Scientist: The target is the transcriptional activator HlyU from Reinekea, or possibly one domain of it: MFGWFKKASAKPEKKDWEDYQGFRVCATPIAEGGQYRVSGIIEKGEGEDKQQHTFVRADLIAGKDEAKQFTVMKAKLMIDQLGDRVFKS

The starting binder is a nanobody: EVQLVESGGGQVETGGSLRLSCQASGSTSGIQFMAWFRQRPGKEREFVATIFFELNFPTYGSSVKGRFTISRDNAKSTVYLQMNSLKPEDTAVYYCYAYKGGRDSWGQGTQVTVSS

The two are predicted to dock like this:
Amino acid sequence: MFGWFKKASAKPEKKDWEDYQGFRVCATPIAEGGQYRVSGIIEKGEGEDKQQHTFVRADLIAGKDEAKQFTVMKAKLMIDQLGDRVFKS
Amino acid sequence: EVQLVESGGGQVETGGSLRLSCQASGSTSGIQFMAWFRQRPGKEREFVATIFFELNFPTYGSSVKGRFTISRDNAKSTVYLQMNSLKPEDTAVYYCYAYKGGRDSWGQGTQVTVSS
């Protein structure tokens, strides 16, 4: 029984986190009318010290994987320009 | 490692056109997309245009839509930016960018100056 449970279970929905400069970034594109809106999360720290910034951009991309790639690039650019200040309002 | 070299920058009158080129070299297999960014005086670097290799489609920043066209020559690993109807506000350093397997590569930049 144990083996078929693993094979039969669909992968749970998970966020694909990527480490960058001590931050974690994750693309969360939003489906909109056959395109994907650029949307992502930037995090740093753990537990009670965890900081998070969620961003949504005006960009619409035709493919989901392409929207993810673009979102990761945008997140890295924000980190390069702002550093820890990305978490300020 | 991907190395990017921009060319085609220069000075042009308002209403004029320029064509920028970016040649990728080194380990160019597996590049997922290439893009142009620009940095206007006193501003942060901003998105101009992108072309995704798999879907072969472009996306543009709102300030350049209808005036700029990104294209690629797959055989030469080269991406172009055709800039038409140029305005003084387009004056900036233009940077080529490549994304491959989670890694960023940037060119050195090329100056575009649009005079009144």

Where do they meet?

Colleague: Mostly along a helical stretch of the target from Asp65 to Gln81, where hydrophobic Phe70, Val72, Met73 and Leu77 lie among polar and charged residues. The site also includes the target's Asp59 to Gly63 loop and its Asp16, Trp17 and Glu18. Numbering is sequential along each chain, with no antibody scheme. All structures and binding effects here are computed predictions, not experimental findings.

Scientist: In the binder's CDR1, Gln32 touches target Gln69, and Phe33 touches Gln69 and Met73. In CDR3, the Gly102 backbone hydrogen-bonds to target Lys76, with which binder Asp104 forms a salt bridge. What is the impact of Gln32Thr, Phe33Tyr, Gly102Ser and Asp104Glu together?

Colleague: Predicted binding strength decreases, so the starting design remains the parent. The mutant has no reliable pose, leaving no contacts to explain the loss.

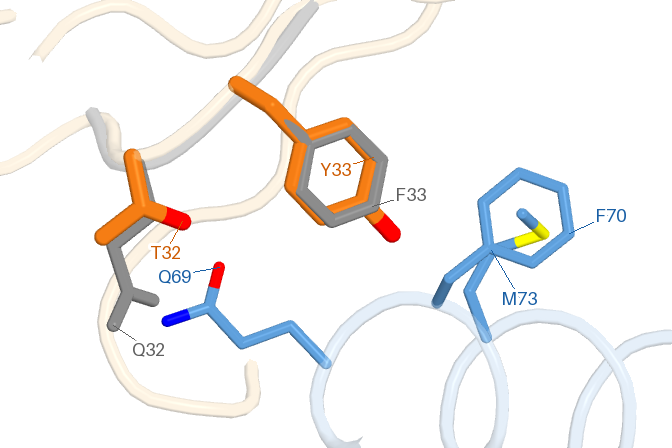
Phe33Tyr and Gln32Thr are overlaid on the parent's pose near target Gln69, Phe70 and Met73, with old side chains gray, new ones orange and target residues blue. Dashes in these pictures mark polar contacts in a single prediction; the description keeps to bonds found in a majority of the models.

Scientist: Binder Phe57 in CDR2 rests on target Ile61 and Ala62, while Gly102 has that backbone bond to target Lys76. Would Phe57Gln with Gly102Arg make the binder better?

Colleague: Probably, yes; it is predicted to bind better and becomes the parent. Gln57 makes no steady contact, but Arg102 forms a salt bridge with target Asp16, hydrogen-bonds to the Trp17 backbone and lies against Glu18. The binder's Arg45 backbone also gains a hydrogen bond to target Gln81. A long, positive side chain plausibly suits the acidic patch, though neither mutation is tested alone.

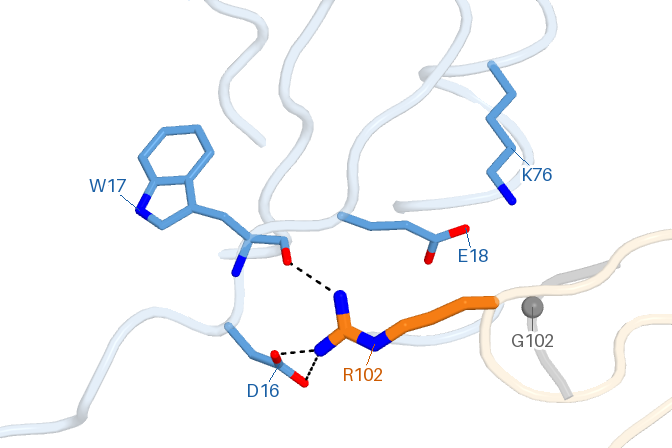
Gly102Arg is shown with target Asp16, Trp17, Glu18 and Lys76.

Scientist: In CDR2, Phe52 sits against target Ile61, Glu66 and Phe70, and Leu55 against Glu66. Phe52Ile with Leu55Phe: good idea or bad idea?

Colleague: Bad idea; predicted binding drops sharply, and no convincing pose emerges. Branched isoleucine may fill the space poorly compared with a flat ring, but either mutation could be responsible.

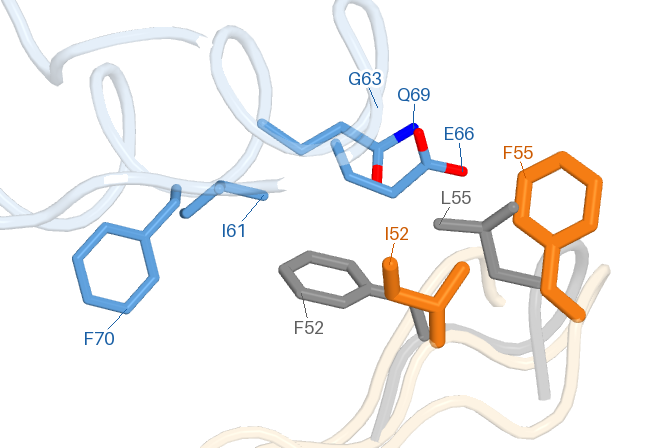
Phe52Ile and Leu55Phe are overlaid on the parent's pose beside target Ile61, Gly63, Glu66, Gln69 and Phe70.

Scientist: In CDR3, Tyr97 touches target Met73, and Arg102 engages target Asp16 through Glu18. Would Tyr97Asp with Arg102Met be a step backward?

Colleague: Yes, modelled binding worsens. Asp97 only grazes Met73. Met102 keeps contact with Glu18 and bonds through its backbone to target Lys76, but loses Asp16 and Trp17. Binder Glu54 also comes near the like-charged target Glu66. Lost packing and poorer charge matching probably both contribute.

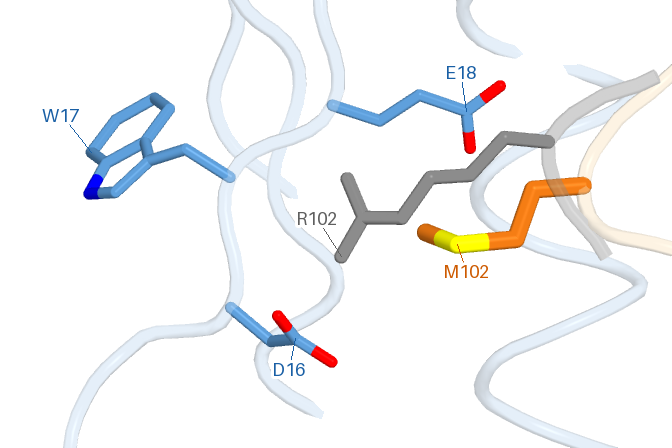
Arg102Met is shown with target Asp16, Trp17 and Glu18.

Scientist: Binder Leu55 touches target Glu66, and Tyr99 in CDR3 touches target Gln69. Would Leu55Phe with Tyr99Trp help or hurt?

Colleague: Help, and greatly, in the prediction, so this is the new parent. Phe55 lies on target Ala62 and Gly63. Trp99 hydrogen-bonds to target Gln69 and covers it along with Val72 and Met73, so the larger ring may supply both a polar partner and hydrophobic surface.

Elsewhere, binder Gln32 and the Phe53 backbone gain hydrogen bonds to target Asp65 and Glu66 respectively, and Phe33 reaches target Phe70, although Asp104 loses its salt bridge. Since Phe55 is acceptable here, Phe52Ile looks the likelier cause of the earlier drop.

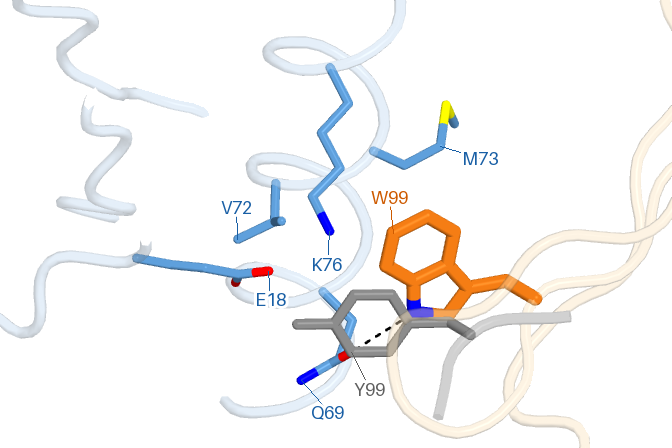
Tyr99Trp is shown with target Glu18, Gln69, Val72, Met73 and Lys76.

Scientist: So the Phe53 backbone in CDR2 now bonds to target Glu66, while Tyr97 still meets target Met73. Is Phe53Pro with Tyr97Asp likely to be harmful?

Colleague: Yes, it is predicted to be very harmful, with no dependable pose. Proline restricts the backbone and lacks an amide hydrogen, which could disturb CDR2, and aspartate is a poor partner for methionine.

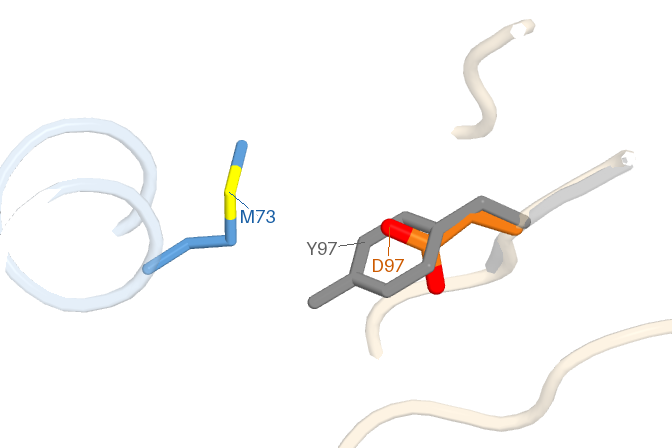
Tyr97Asp is overlaid on the parent's pose next to target Met73.

Scientist: Binder Phe52 contacts target Ile61, Glu66 and Phe70, and in this parent Arg102 lies against target Glu18 and forms its salt bridge there. How do Phe52Tyr and Arg102Gly affect binding strength?

Colleague: Computed binding strength decreases steeply, and the pose is uncertain. Glycine cannot keep the salt bridge, and tyrosine's hydroxyl may fit badly in a largely hydrophobic spot.

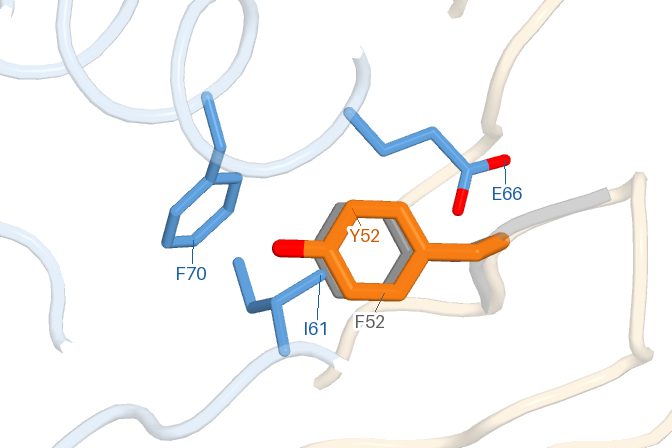
Phe52Tyr is overlaid on the parent's pose among target Ile61, Glu66 and Phe70.

Scientist: Binder Phe33 covers target Gln69, Phe70 and Met73, sharing Phe70 with binder Phe52. Would Phe33Ile with Phe52Ile make the binder better?

Colleague: Probably not; the prediction looks far worse and gives no trustworthy pose. Both positions stay hydrophobic, which suggests that ring size or shape matters at one or both.

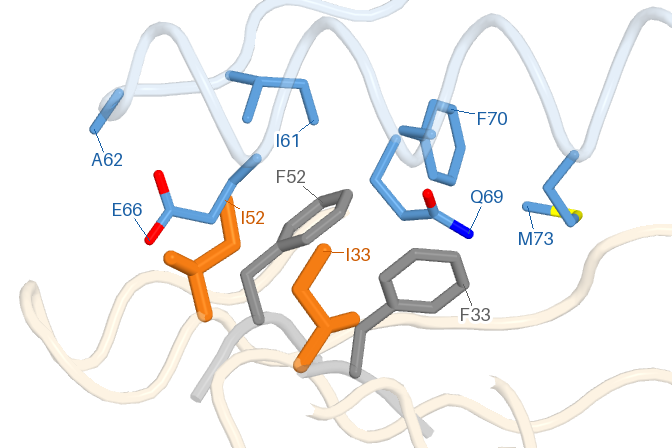
Phe52Ile and Phe33Ile are shown with target Ile61, Ala62, Glu66, Gln69, Phe70 and Met73.

Scientist: Take that same Phe33 on the target helix, and Arg102, paired with target Glu18. Phe33Trp with Arg102Leu: good idea or bad?

Colleague: Bad idea; expected binding drops a long way. Trp33 keeps the old ring's partners and adds a hydrogen bond to target Gln69, and binder Glu44 gains contact with target Gln81. But Leu102 finds no steady partner, binder Gln32 loses target Asp65 and Gln69, and Trp99 loses its hydrogen bond to Gln69. The bigger ring may displace its neighbours, compounding the lost salt bridge.

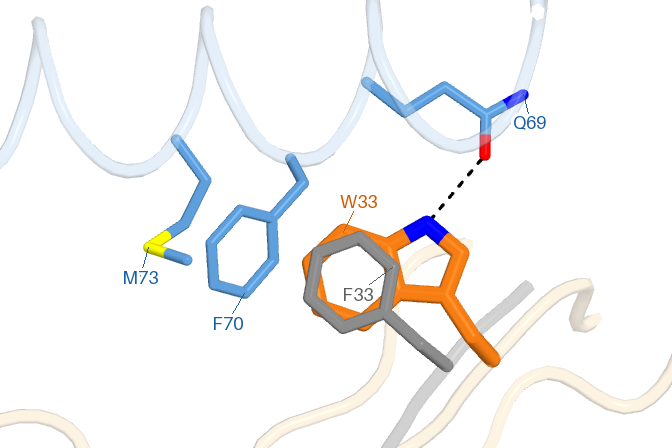
Phe33Trp is shown with target Gln69, Phe70 and Met73.

Scientist: Thr50 in CDR2 rests against target Phe70, and Arg102 against target Glu18. Would Thr50Ala with Arg102Ser be a step backward?

Colleague: Yes, predicted binding worsens. Ala50 scarcely reaches Phe70, and Ser102 only brushes target Glu18 and Lys76. Binder Gln32 and Trp99 also lose their hydrogen bonds to target Asp65 and Gln69. Both replacements seem too short to maintain the old contacts, and serine has no charge.

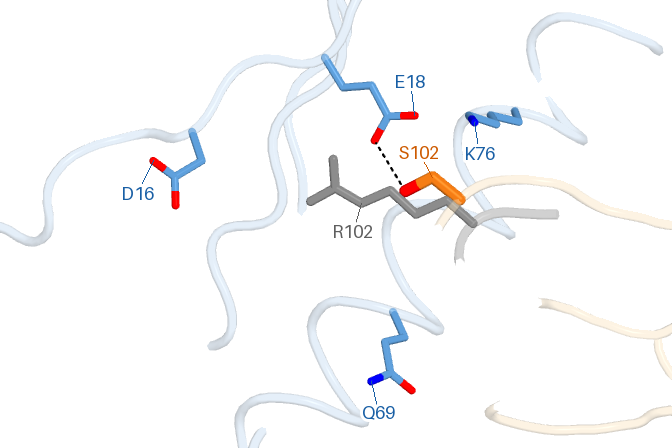
Arg102Ser is shown with target Asp16, Glu18, Gln69 and Lys76.

Scientist: In CDR2, Phe53 and Glu54 make backbone hydrogen bonds to target Glu66, despite Glu54's like charge, and Thr59 grazes target Asp59 and Leu60. Binder Tyr97 touches target Met73. Would Phe53Asp, Glu54Gly, Thr59Val and Tyr97Leu help or hurt?

Colleague: Hurt, badly, by the prediction, and no clear pose remains. Asp53 could put a negative charge back near Glu66 while glycine loosens the loop, but the four effects cannot be separated.

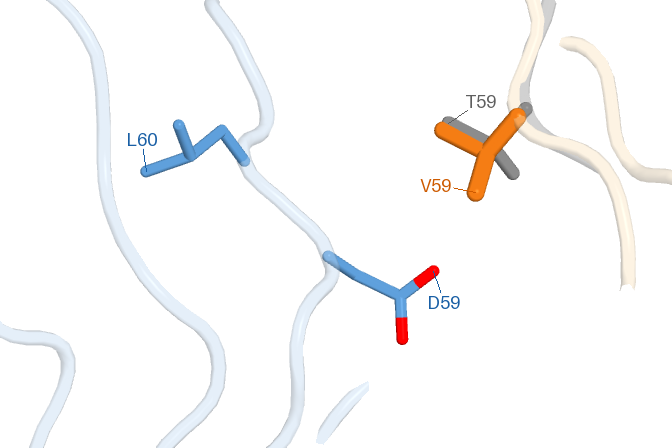
Thr59Val is overlaid on the parent's pose near target Asp59 and Leu60.

Scientist: Binder Phe52 sits among target Ile61, Glu66 and Phe70, and Phe55 on target Ala62 and Gly63. Is Phe52Trp with Phe55Met likely to be harmful?

Colleague: Yes, the computed harm is large. Without a reliable pose, I can only suggest that tryptophan is too bulky for the space Phe52 occupies.

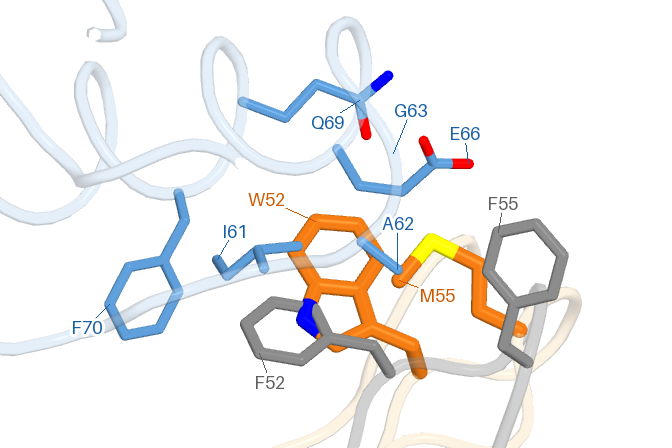
Phe52Trp and Phe55Met are shown with target Ile61, Ala62, Gly63, Glu66, Gln69 and Phe70.

Scientist: Binder Gln32 bonds to target Asp65 and touches Gln69. Phe52 spans the target's loop and helix, Thr59 skims that loop, and Arg102 pairs with target Glu18. What is the impact of Gln32Tyr, Phe52Leu, Thr59Gly and Arg102Pro?

Colleague: Modelled binding strength decreases greatly, with no settled pose. The mutant gives up the ring at 52 and the charge at 102, and glycine and proline may also alter the backbone. Any of these could matter.

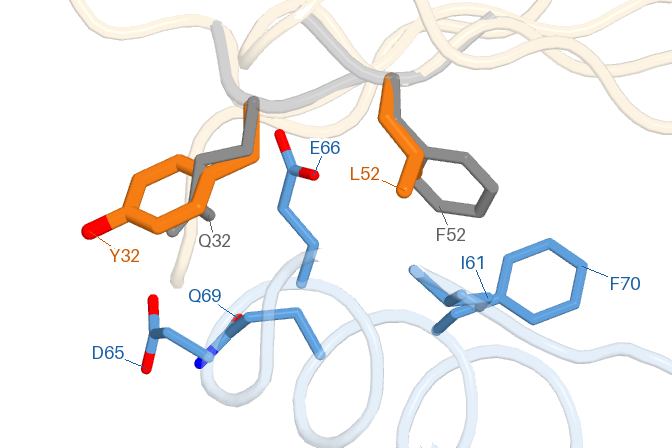
Phe52Leu and Gln32Tyr are overlaid on the parent's pose beside target Ile61, Asp65, Glu66, Gln69 and Phe70.

Scientist: Binder Phe52, Thr59 and Arg102 start from those same contacts, and the Phe53 backbone bonds to target Glu66. Would Phe52Trp, Phe53Leu, Thr59Gly and Arg102Val make the binder better?

Colleague: Probably not; it looks far worse in the prediction and cannot be placed with confidence. Crowding at 52 and the missing salt bridge at 102 are plausible causes.

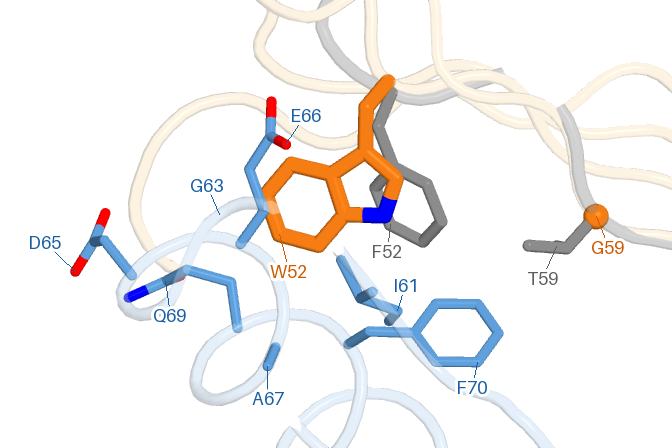
Phe52Trp and Thr59Gly are overlaid on the parent's pose near target residues including Ile61, Glu66 and Phe70.

Scientist: Binder Thr50 meets target Phe70, while Thr59 hardly reaches target Asp59 and Leu60. Thr50Ala with Thr59Tyr: good idea or bad?

Colleague: Bad idea; predicted binding drops heavily, and the pose is unresolved. The earlier mutant with Ala50 keeps a pose, which casts some suspicion on bulky Tyr59.

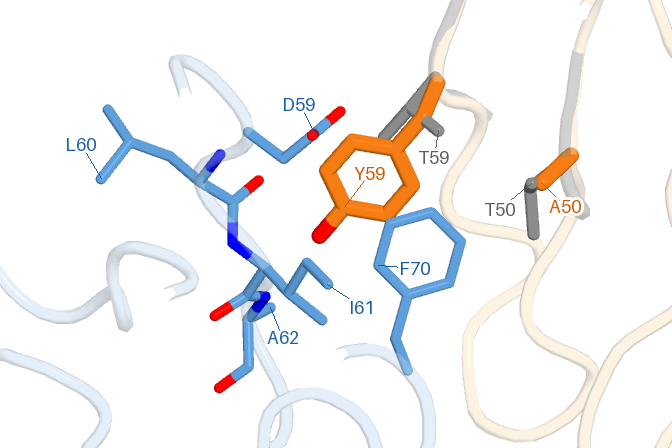
Thr59Tyr and Thr50Ala are overlaid on the parent's pose by target Asp59 through Ala62 and Phe70.

Scientist: Binder Phe52 contacts target Ile61, Glu66 and Phe70, and Phe55 covers target Ala62 and Gly63. Would Phe52Ser with Phe55Trp be a step backward?

Colleague: Yes, computed binding worsens severely, with no credible pose. Small, polar serine probably leaves a gap that a larger ring at 55 cannot make up for.

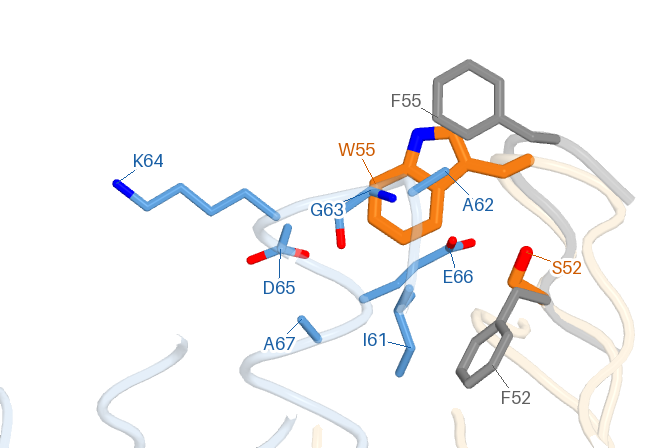
Phe52Ser and Phe55Trp are overlaid on the parent's pose along target Ile61 through Ala67.

Scientist: Binder Phe33 and Phe52 both lean on target Phe70, with Phe33 also on Gln69 and Met73. Would Phe33Lys with Phe52Tyr help or hurt?

Colleague: Hurt; the predicted loss is large, and the pose is doubtful. Burying a charge and a hydroxyl against this hydrophobic surface is likely to be costly.

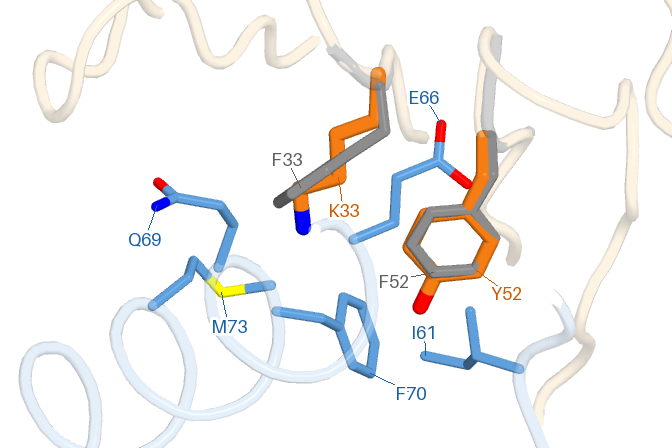
Phe52Tyr and Phe33Lys are overlaid on the parent's pose among target Ile61, Glu66, Gln69, Phe70 and Met73.

Scientist: On the binder, Gln32 bonds to target Asp65, Thr50 touches target Phe70, the Phe53 backbone bonds to target Glu66, and Phe55 lies on target Ala62 and Gly63. Are Gln32Glu, Thr50Ser, Phe53Leu and Phe55Asn likely to be harmful?

Colleague: Yes, they are expected to be very harmful, and no firm pose appears. Glu32 may be repelled by Asp65 and Glu66, while Ser50 and Asn55 offer less hydrophobic surface.

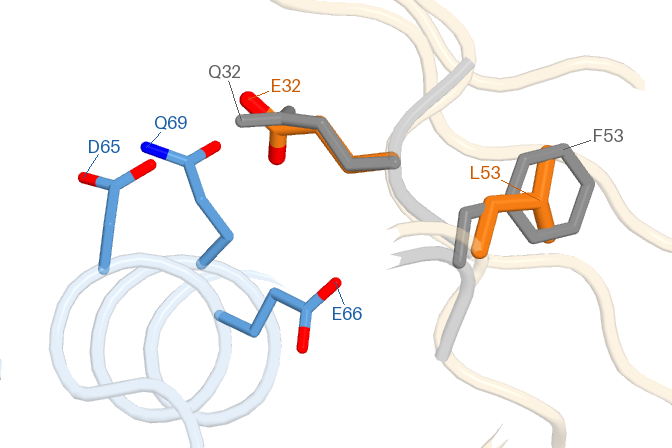
Gln32Glu and Phe53Leu are overlaid on the parent's pose near target Asp65, Glu66 and Gln69.

Scientist: Binder Gln32 and Phe55 have those same partners. Glu54 bonds through its backbone to the like-charged target Glu66, and Trp99 engages target Gln69, Val72 and Met73. What do Gln32Leu, Glu54Lys, Phe55Met and Trp99Arg do to binding strength?

Colleague: Predicted binding strength increases, and all four are kept. Leu32 rests on target Asp65 and Glu66, Met55 on target Ala62 and Glu66, and Lys54 just brushes Glu66. Arg99 keeps the Gln69 hydrogen bond and Val72 contact and forms a salt bridge with target Glu18, though it leaves Met73 and sits near positive Lys76.

Binder Arg102 gives up its Glu18 salt bridge and regains the target's Trp17 backbone. Framework Glu44 and Phe47 gain contacts with target Gln81 and Met73, while binder Phe53 loses its bond to Glu66 and Gln57 loses a contact with target Ile61. Better charge matching at 54 and 99 is a plausible explanation, but no single mutation can take the credit.

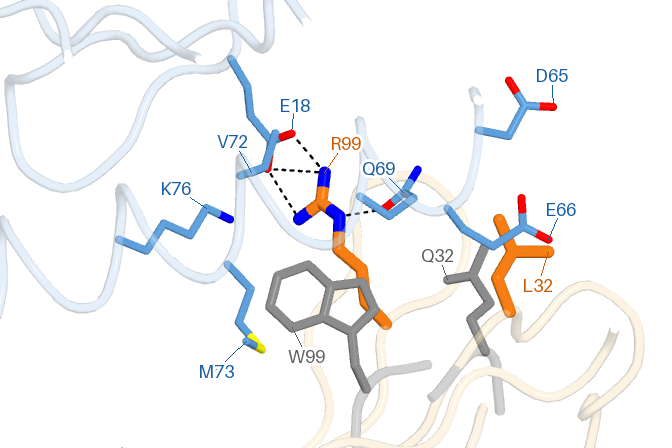
Trp99Arg and Gln32Leu are shown with target Glu18, Asp65, Glu66, Gln69, Val72, Met73 and Lys76.

Scientist: Which design is best overall?

Colleague: That mutant, which is predicted to bind far better than the start, with a confidently modelled interface. It carries Gln32Leu, Glu54Lys, Leu55Met, Phe57Gln, Tyr99Arg and Gly102Arg: EVQLVESGGGQVETGGSLRLSCQASGSTSGILFMAWFRQRPGKEREFVATIFFKMNQPTYGSSVKGRFTISRDNAKSTVYLQMNSLKPEDTAVYYCYARKGRRDSWGQGTQVTVSS

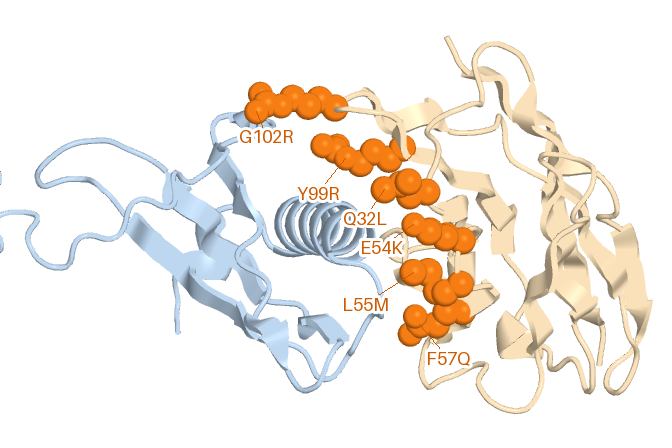
The whole final complex shows the target in pale blue and the binder in pale orange, with side chains that differ from the start as orange spheres.

Scientist: So what does this target want from a binder?

Colleague: The predictions favor a hydrophobic core over target Ile61, Phe70, Met73 and Leu77. Phenylalanines at binder positions 33 and 52 supply it, supported by Phe37, Phe47, Thr50 and Tyr97. Beside that core, they favor arginines at 99 and 102, which end up paired with target Glu18 and Asp16, while binder Asp104 again pairs with target Lys76. Near target Asp65 and Glu66, they favor a neutral side chain at binder position 32, lysine at 54 and a hydrophobic residue at 55. Binder Gln57 adds hydrogen bonds to the backbone of target Leu60 and Ala62.

They disfavor replacing Phe33, Phe52 or Tyr97, shortening Thr50, removing Arg102, adding acids near the target's acidic residues, and putting proline or glycine into CDR2. Every mutant combines several mutations, so each preference for a single position remains an inference.